The target is the flagellar protein FlbD from Bacillota, or possibly one domain of it: MIELVGLNGKTFFLNADLIFKIEETPDTIITLVDDRNIIVRNKAVEIKKLIIEYRREILADSQNLDSINKER

The starting binder is a nanobody (VHH) of 124 residues: EVQLVESGGGLVQPGGSLRLSCAASRFSIGENNTYWVRQAPGKGLEWVSYIAAYDGSTKYPDSVKGRFTISRDNAKNTLYLQMNSLRPEDTAVYYCAARVIYDDGNIVWVRIYRGQGTLVTVSS

In silico complex, binder last:
Amino acid sequence: MIELVGLNGKTFFLNADLIFKIEETPDTIITLVDDRNIIVRNKAVEIKKLIIEYRREILADSQNLDSINKER
Amino acid sequence: EVQLVESGGGLVQPGGSLRLSCAASRFSIGENNTYWVRQAPGKGLEWVSYIAAYDGSTKYPDSVKGRFTISRDNAKNTLYLQMNSLRPEDTAVYYCAARVIYDDGNIVWVRIYRGQGTLVTVSS
């Protein structure tokens, strides 16, 4: 989950795996895999960083789980 | 249903000028944020102008700033793009677009409308 700020100023969490594309034209618009569009206050570069950090956390958890399972 | 119809495209020599028009129906140009975007052969969409709902404030990317001017005539419900000092790299299909915002109190959603496009070719 990544935390975003909607155009209305409210924060919400989005499952990053649902993102199809992100555009800044000039407003930041997130297109979901089901073709719905969300407008947010975040800049596209910020969202990219949030997605990268989200994936790093998932990878780290998976590697820790794999290390535990290999304990034999 | 909302319709946006672009016109005014054609062949022009480098350094030339064209004015594109976008006629809107069942949609108010002055009450919604509107855009011109273009797609060059083999490239993605690039926005080239923006005009805000109501106050009419405009924005341009550096690639066209000073050469392109977006405007509107609310009485005719028509959006315009004046393109001056045209270059071969301006060759593209140009689309008129509008974004309609829906705030459900939690998430701010957007519906995007775009016309069929008009081809601009800048070549000697």

The site has two neighboring parts. In one, the nanobody's CDR3 loop pairs backbone to backbone with a target strand at Asn37 and Ile39, while its side chains reach target Leu7, Asn8, Leu32, Arg36 and Ile38. In the other, binder Trp47, Tyr50 and Arg99 gather around the target loop formed by Thr25, Pro26 and Asp27. Residues are numbered sequentially along each chain, without an antibody numbering scheme.

All structures and outcomes here are computed, so they are plausible predictions that no measurement has checked. Each variant is compared with the best design so far, called the parent.

## Variant 1: N33R

Binder Asn33, in CDR1, only grazes target Asp27. With arginine in its place, the variant underperforms in silico.

The arginine forms a salt bridge with Asp27 and a hydrogen bond to the backbone of target Thr25, but binder Arg99 loses its own hydrogen bonds to Thr25. The two arginines may be competing for the same small loop.

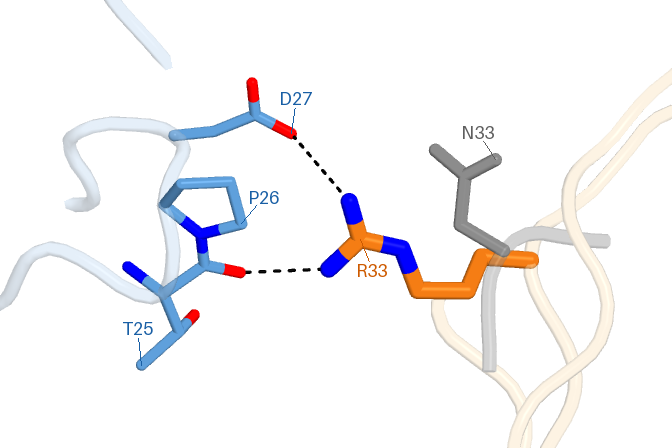
N33R beside target Thr25, Pro26 and Asp27, with the old side chain in gray, the new one in orange and target residues in blue. Each close-up shows one of several predicted models, with close polar atoms joined by dashes; only those that persist from model to model count as bonds in the text.

## Variant 2: V110T

In CDR3, binder Val110 pairs its backbone with target Asn37 and rests against Asn37 and Ile39. Changing it to threonine makes little difference by the score, and the parent stays.

Threonine has nearly the same branched shape and keeps these contacts. Elsewhere, binder Arg99 loses its hydrogen bonds to target Thr25, while binder Tyr50 and Ile101 gain packing that may compensate.

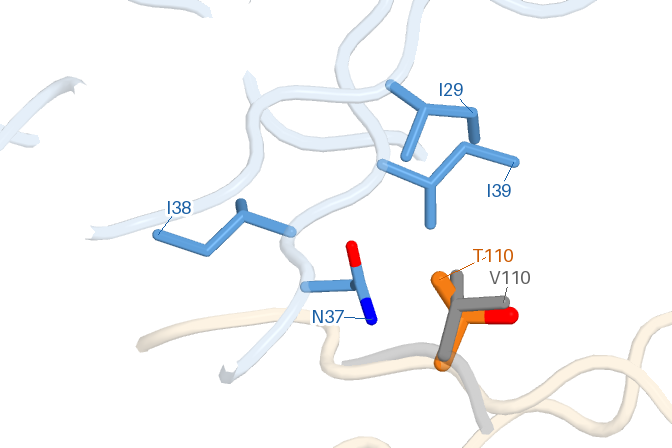
V110T with target Ile29, Asn37, Ile38 and Ile39.

## Variant 3: V110K

The same valine, lying against target Asn37 and Ile39, now becomes lysine. This mutation is expected to hurt badly.

The model cannot place the binder reliably, so there are no new contacts to read. A long, charged side chain is probably hard to accommodate beside the hydrophobic Ile39.

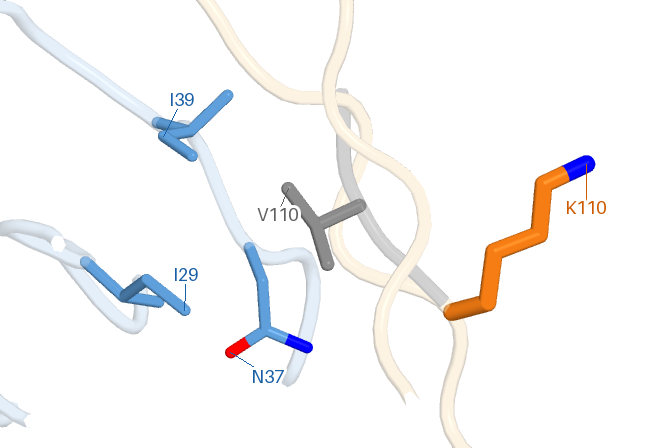
V110K laid onto the parent's pose, near target Ile29, Asn37 and Ile39.

## Variant 4: Y35W

Binder Tyr35, a CDR1 residue with no lasting target contact, is exchanged for tryptophan. The result is far inferior by the score.

No dependable pose emerges. Position 35 lies near the target's Thr25 loop, and the larger ring may crowd that loop or the binder side chains around it.

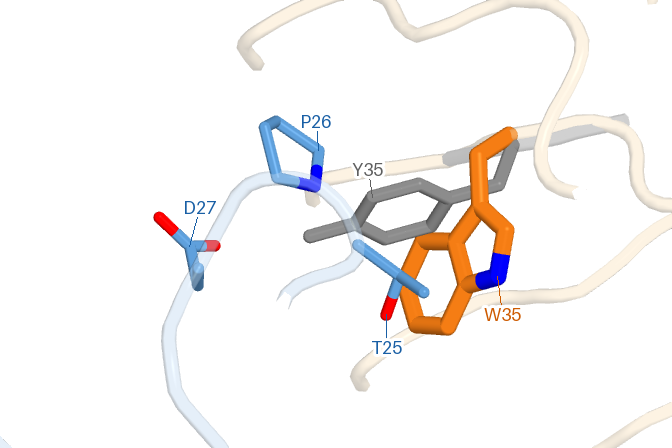
Y35W laid onto the parent's pose, near target Thr25, Pro26 and Asp27.

## Variant 5: V110Y

Tyrosine brings an aromatic ring to the spot where binder Val110 meets target Asn37 and Ile39. It underperforms the parent in silico.

The tyrosine keeps the backbone pairing and also reaches target Ile29, but the binder shifts. New hydrogen bonds form to target Asn8, Asp34 and Asn37, while binder Tyr50 leaves target Pro26 and binder Arg99 loses its hydrogen bonds to target Thr25. Making room for the ring seems to cost more than the added contacts return.

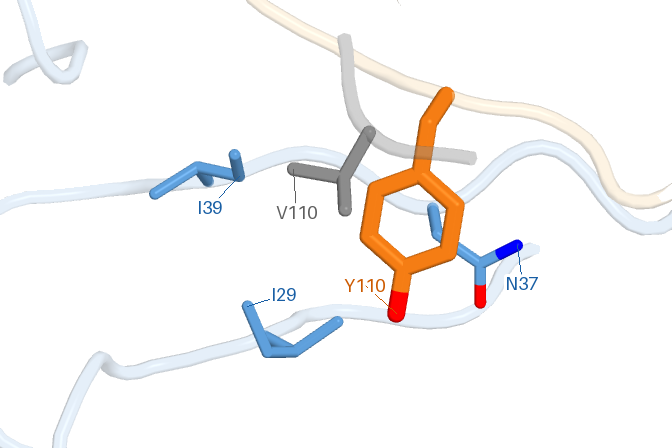
V110Y with target Ile29, Asn37 and Ile39.

## Variant 6: V110L

Leucine, also hydrophobic and one carbon larger, replaces binder Val110 against target Asn37 and Ile39. By the score, this variant is far inferior.

The complex has no trustworthy predicted arrangement. Valine and threonine branch at the beta carbon, a shape that suits extended strands, whereas leucine branches farther out. That difference may matter more here than hydrophobicity.

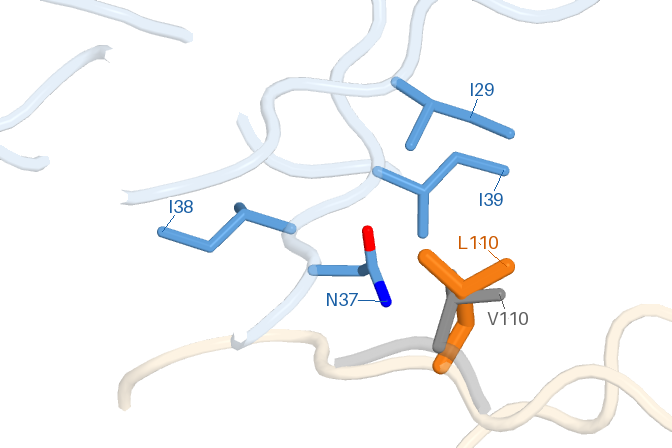
V110L with target Ile29, Asn37, Ile38 and Ile39.

## Variant 7: W109N

Binder Trp109, in CDR3, lies across target Leu32, Arg36 and Ile38. Mutating it to asparagine is expected to hurt severely.

The model no longer settles on a pose. A small polar amide cannot cover the surface that an indole ring does, which suggests that this packing anchors CDR3.

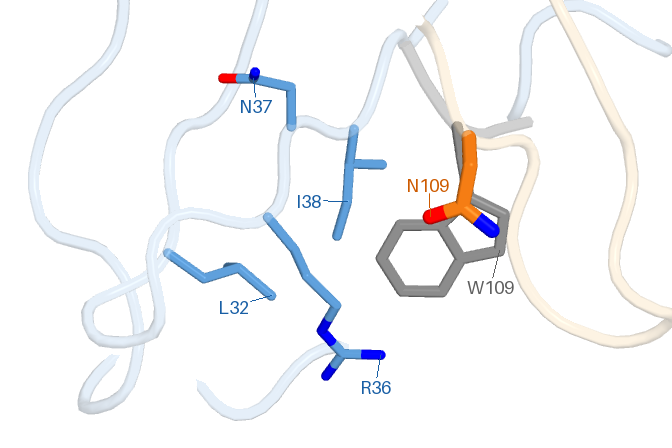
W109N with target Leu32, Arg36, Asn37 and Ile38.

## Variant 8: N106D

Binder Asn106, in CDR3, brushes target Asn8 and Lys10. With aspartate there, the variant performs about like the parent in silico and is not carried forward.

The contacts stay just as faint. No salt bridge to Lys10 appears, so the added negative charge seems to go unused.

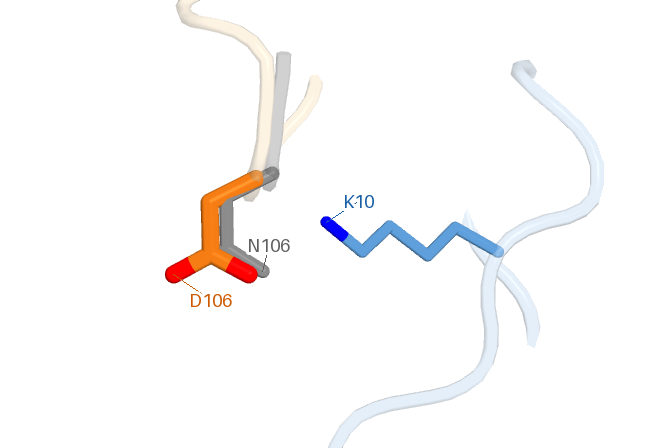
N106D with target Lys10.

## Variant 9: Y35Q

Glutamine takes the place of binder Tyr35, which has no steady hold on the target. The variant outperforms its parent in silico and becomes the new parent.

Gln35 makes a hydrogen bond to the backbone of target Thr25. A slim, flexible polar side chain appears to suit this space better than tyrosine, and much better than tryptophan. The gain could come from the bond, from reduced bulk, or from both.

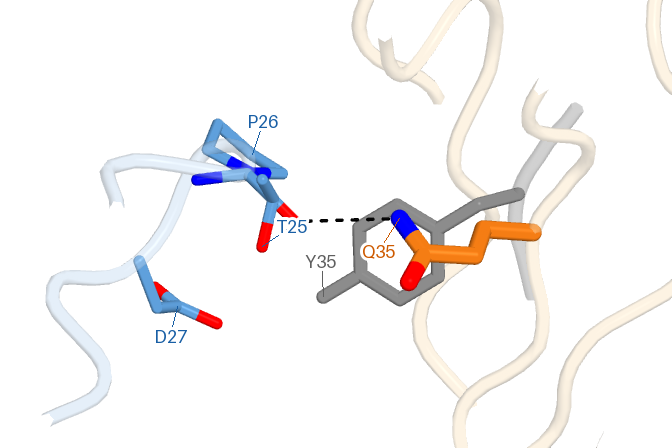
Y35Q with target Thr25, Pro26 and Asp27.

## Variant 10: V110M

In the new parent, binder Val110 touches target Ile29 and Asn37 and still pairs with the Asn37 backbone. Methionine at this position is inferior by the score.

It keeps those contacts, reaches target Ile39 and adds a hydrogen bond from its backbone to Asn37. However, binder Arg99 loses its packing against Ile29. The longer side chain may be intruding on its neighbor, and it also lacks valine's beta branch.

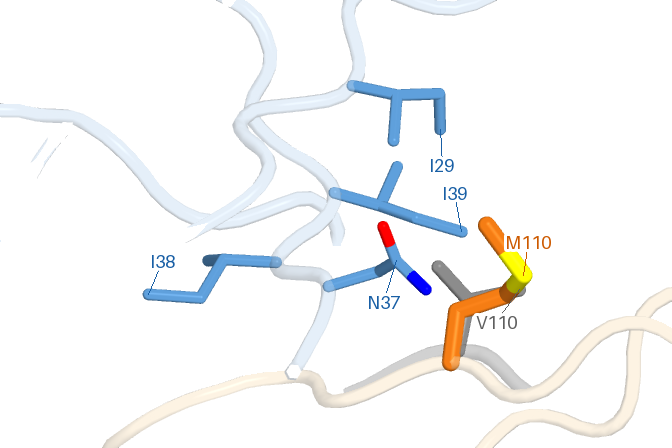
V110M with target Ile29, Asn37, Ile38 and Ile39.

## Variant 11: V110H

Next, histidine replaces binder Val110 beside target Ile29 and Asn37. The variant underperforms in silico by a wide margin.

No reliable pose is found. A rigid, polar ring probably fits poorly where a compact side chain sits well. Size alone does not explain the severity, since the larger tyrosine does less harm.

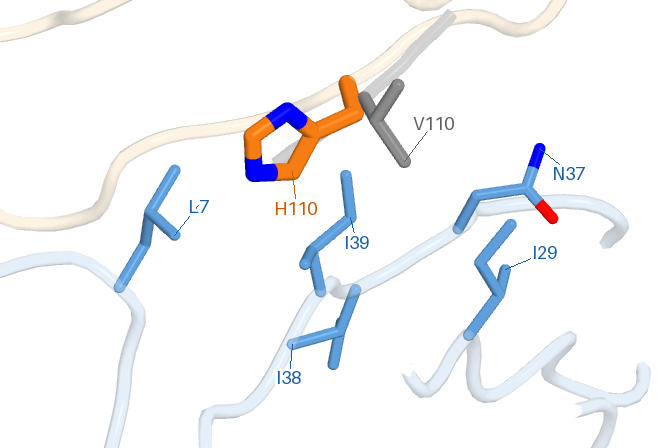
V110H with target Leu7, Ile29, Asn37, Ile38 and Ile39.

## Variant 12: I112D

Binder Ile112, in CDR3, makes only glancing contact with target Ile29 and Asn37. Aspartate here is expected neither to help nor to hurt, and the parent is kept.

Asp112 has no steady target contact. Binder Tyr50 gains packing against target Asp27, and binder Gln35 loses its hydrogen bond. Tolerance of such a large chemical change suggests that position 112 is peripheral.

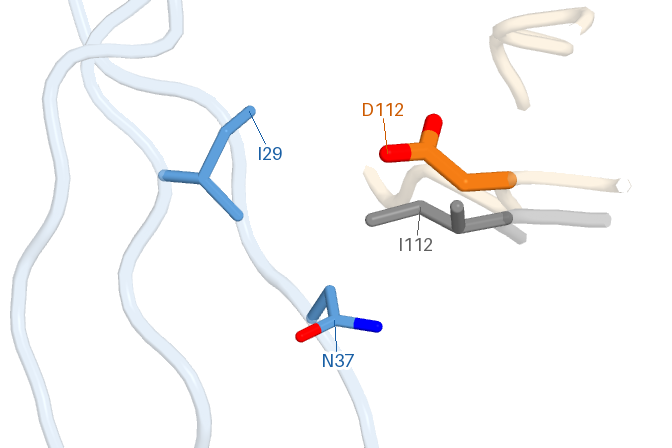
I112D with target Ile29 and Asn37.

## Variant 13: V108Q

Binder Val108, in CDR3, nestles against target Leu7, Asn8 and Ile39 and pairs with the Ile39 backbone. A change to glutamine comes out about level by the score, so valine stays.

Gln108 keeps the pairing and trades packing against Ile39 for hydrogen bonds to the backbones of Leu7 and Asn8. Binder Ile101 picks up contact with Ile39, while losses elsewhere include the salt bridge from binder Arg99 to target Asp27. These changes seem to cancel.

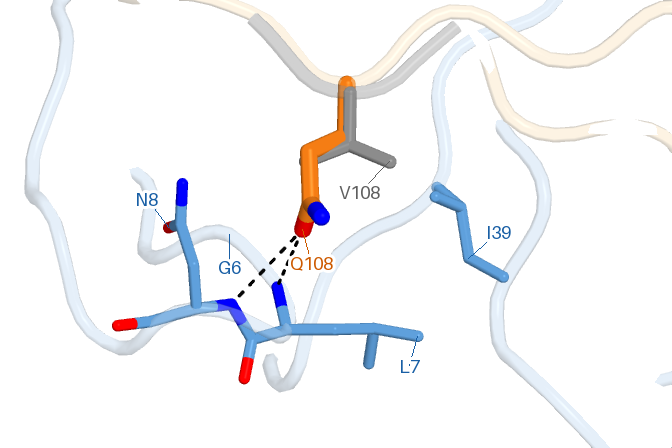
V108Q with target Gly6, Leu7, Asn8 and Ile39.

## Variant 14: R99V

Binder Arg99, in CDR3, hydrogen bonds to the side chain and backbone of target Thr25, lies against Thr25 and Ile29, and forms a salt bridge with Asp27. Replacing it with valine is expected to hurt.

Val99 makes no lasting target contact. Binder Gln35 also loses its hydrogen bond, and binder Trp109 loses contact with target Leu32. Valine is probably too short and too nonpolar to engage the target loop.

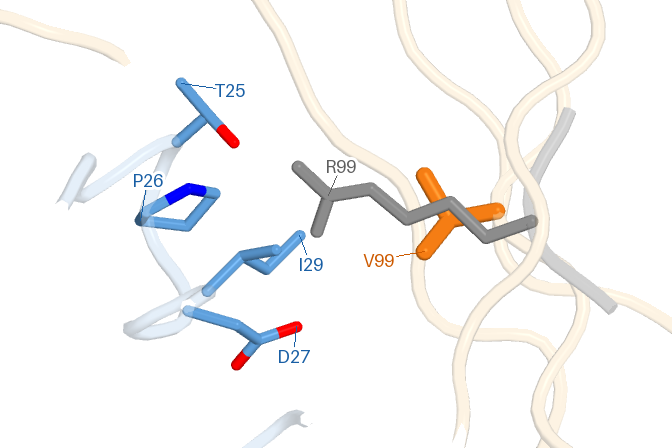
R99V with target Thr25, Pro26, Asp27 and Ile29.

## Variant 15: R99N

Asparagine now stands in for binder Arg99 and its contacts with target Thr25, Asp27 and Ile29. In silico the variant roughly matches the parent, which remains in place.

Binder Asn99 and Asn33 both hydrogen bond to Asp27, and binder Tyr50 and Ile112 gain packing, although Gln35 loses its bond. A positive charge at position 99 therefore looks dispensable if a polar link to the loop survives.

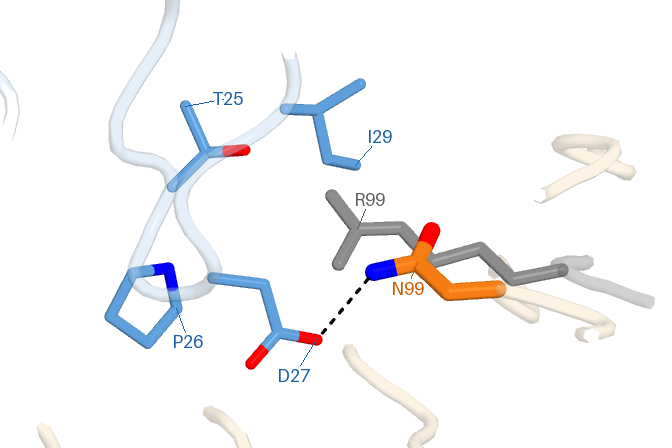
R99N with target Thr25, Pro26, Asp27 and Ile29.

## Variant 16: G30E

Binder Gly30, in CDR1, has no steady contact with the target and is mutated to glutamate. The variant is superior by the score and becomes the parent, carrying both Y35Q and G30E.

Glu30 has no steady target contact either, so direct interactions do not explain the gain. Binder Asn33 gains a hydrogen bond to target Asp27, and binder Tyr50 now leans against the same residue. Replacing a flexible glycine may help CDR1 hold a suitable shape.

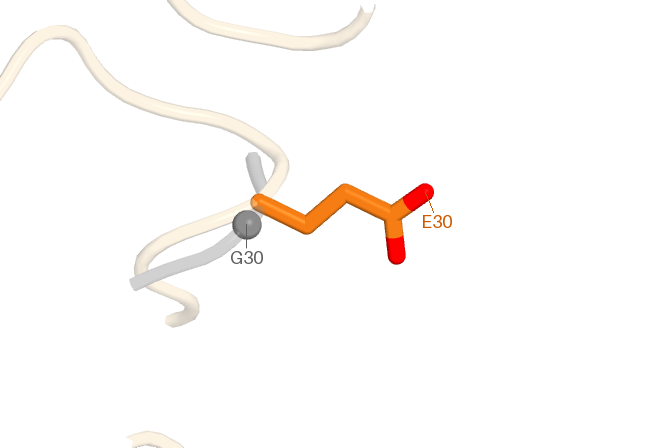
G30E with the old binder laid onto the new pose and no target residue close enough to be drawn.

## Variant 17: Y50H

In CDR2, binder Tyr50 sits against target Pro26 and Asp27 and hydrogen bonds to Asp27. Histidine is expected to make little difference here, and tyrosine is retained.

His50 keeps only the contact with Pro26. A ring against that proline may be the main contribution of this position.

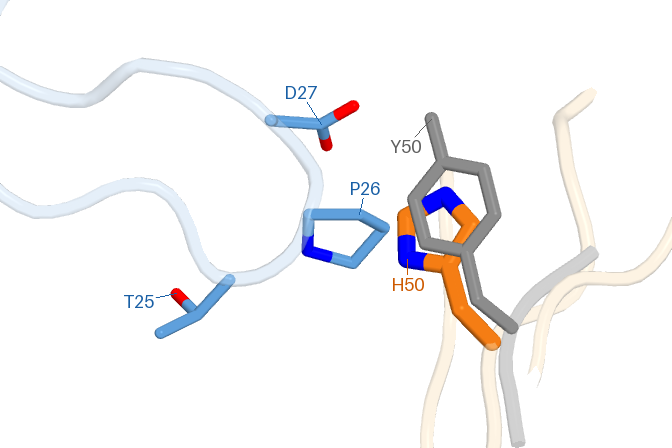
Y50H with target Thr25, Pro26 and Asp27.

## Variant 18: R99L

Leucine replaces binder Arg99, which in this parent still engages target Thr25, Asp27 and Ile29. The variant underperforms in silico.

Leu99 only skims Asp27 and Ile29, and binder Asn33 and Gln35 both lose their hydrogen bonds to the loop. Leucine and asparagine are similar in size, so their different outcomes point to polarity, in agreement with the valine result.

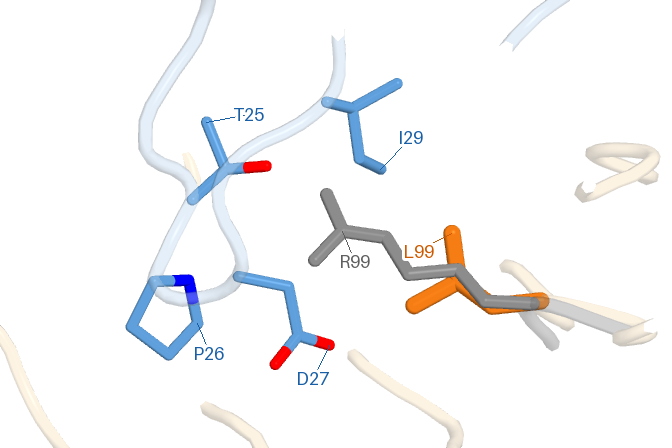
R99L with target Thr25, Pro26, Asp27 and Ile29.

## Variant 19: D104E

Binder Asp104, in CDR3, makes no stable target contact. Lengthening it to glutamate is expected to help, and the mutation is kept.

Glu104 hydrogen bonds to target Asn8, taking over from binder Asp103. The backbone of binder Gly105 switches its hydrogen bond from target Lys10 to Asn8, binder Asn106 settles against Lys10, and binder Val110 loses contact with target Ile29. Since the charge is unchanged, the extra reach and the local rearrangement are the likely causes.

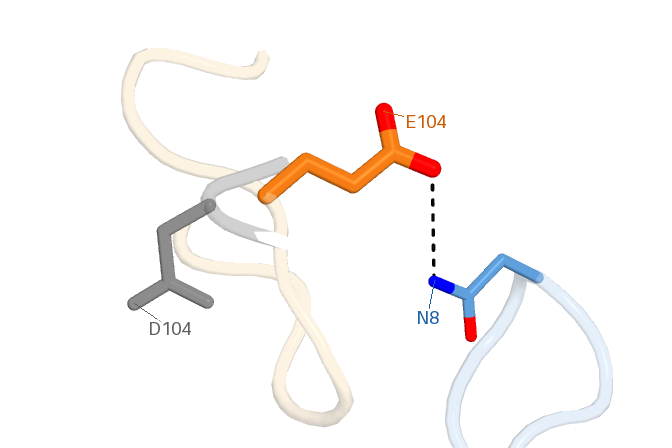
D104E with target Asn8.

## The final design

The best design overall combines G30E, Y35Q and D104E, and it is far superior to the start by the score. Its interface is predicted with confidence.

Its sequence is: EVQLVESGGGLVQPGGSLRLSCAASRFSIEENNTQWVRQAPGKGLEWVSYIAAYDGSTKYPDSVKGRFTISRDNAKNTLYLQMNSLRPEDTAVYYCAARVIYDEGNIVWVRIYRGQGTLVTVSS

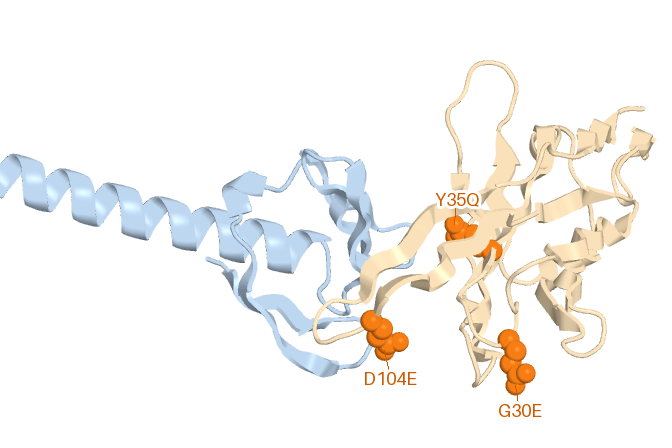
The whole final complex, with the target in pale blue, the binder in pale orange and the side chains that differ from the start as orange spheres.

## What FlbD wants from a binder

Along the target strand, the predictions favor a CDR3 whose positions 108 and 110 pair with the backbones of target Ile39 and Asn37. Between them, binder Trp109 supplies a broad ring over target Leu32, Arg36 and Ile38. Position 108 accepts valine or glutamine, while position 110 does best with a small, beta-branched valine or threonine.

Around the target's Thr25 to Asp27 loop, they favor glutamine at binder position 35 and a polar partner for Asp27 at position 99, either arginine or asparagine. Binder Trp47 and a tyrosine or histidine at position 50 cover target Pro26. Glutamate is preferred at binder position 104, where it reaches target Asn8, and at position 30, where its effect appears indirect.

The predictions argue against longer or bulkier side chains at binder position 110, shrinking Trp109 to a small polar residue, tryptophan at 35, aliphatic residues at 99, and an arginine at 33 alongside Arg99. Several of these add contacts of their own and still fare worse, so a new contact has to be weighed against what it displaces.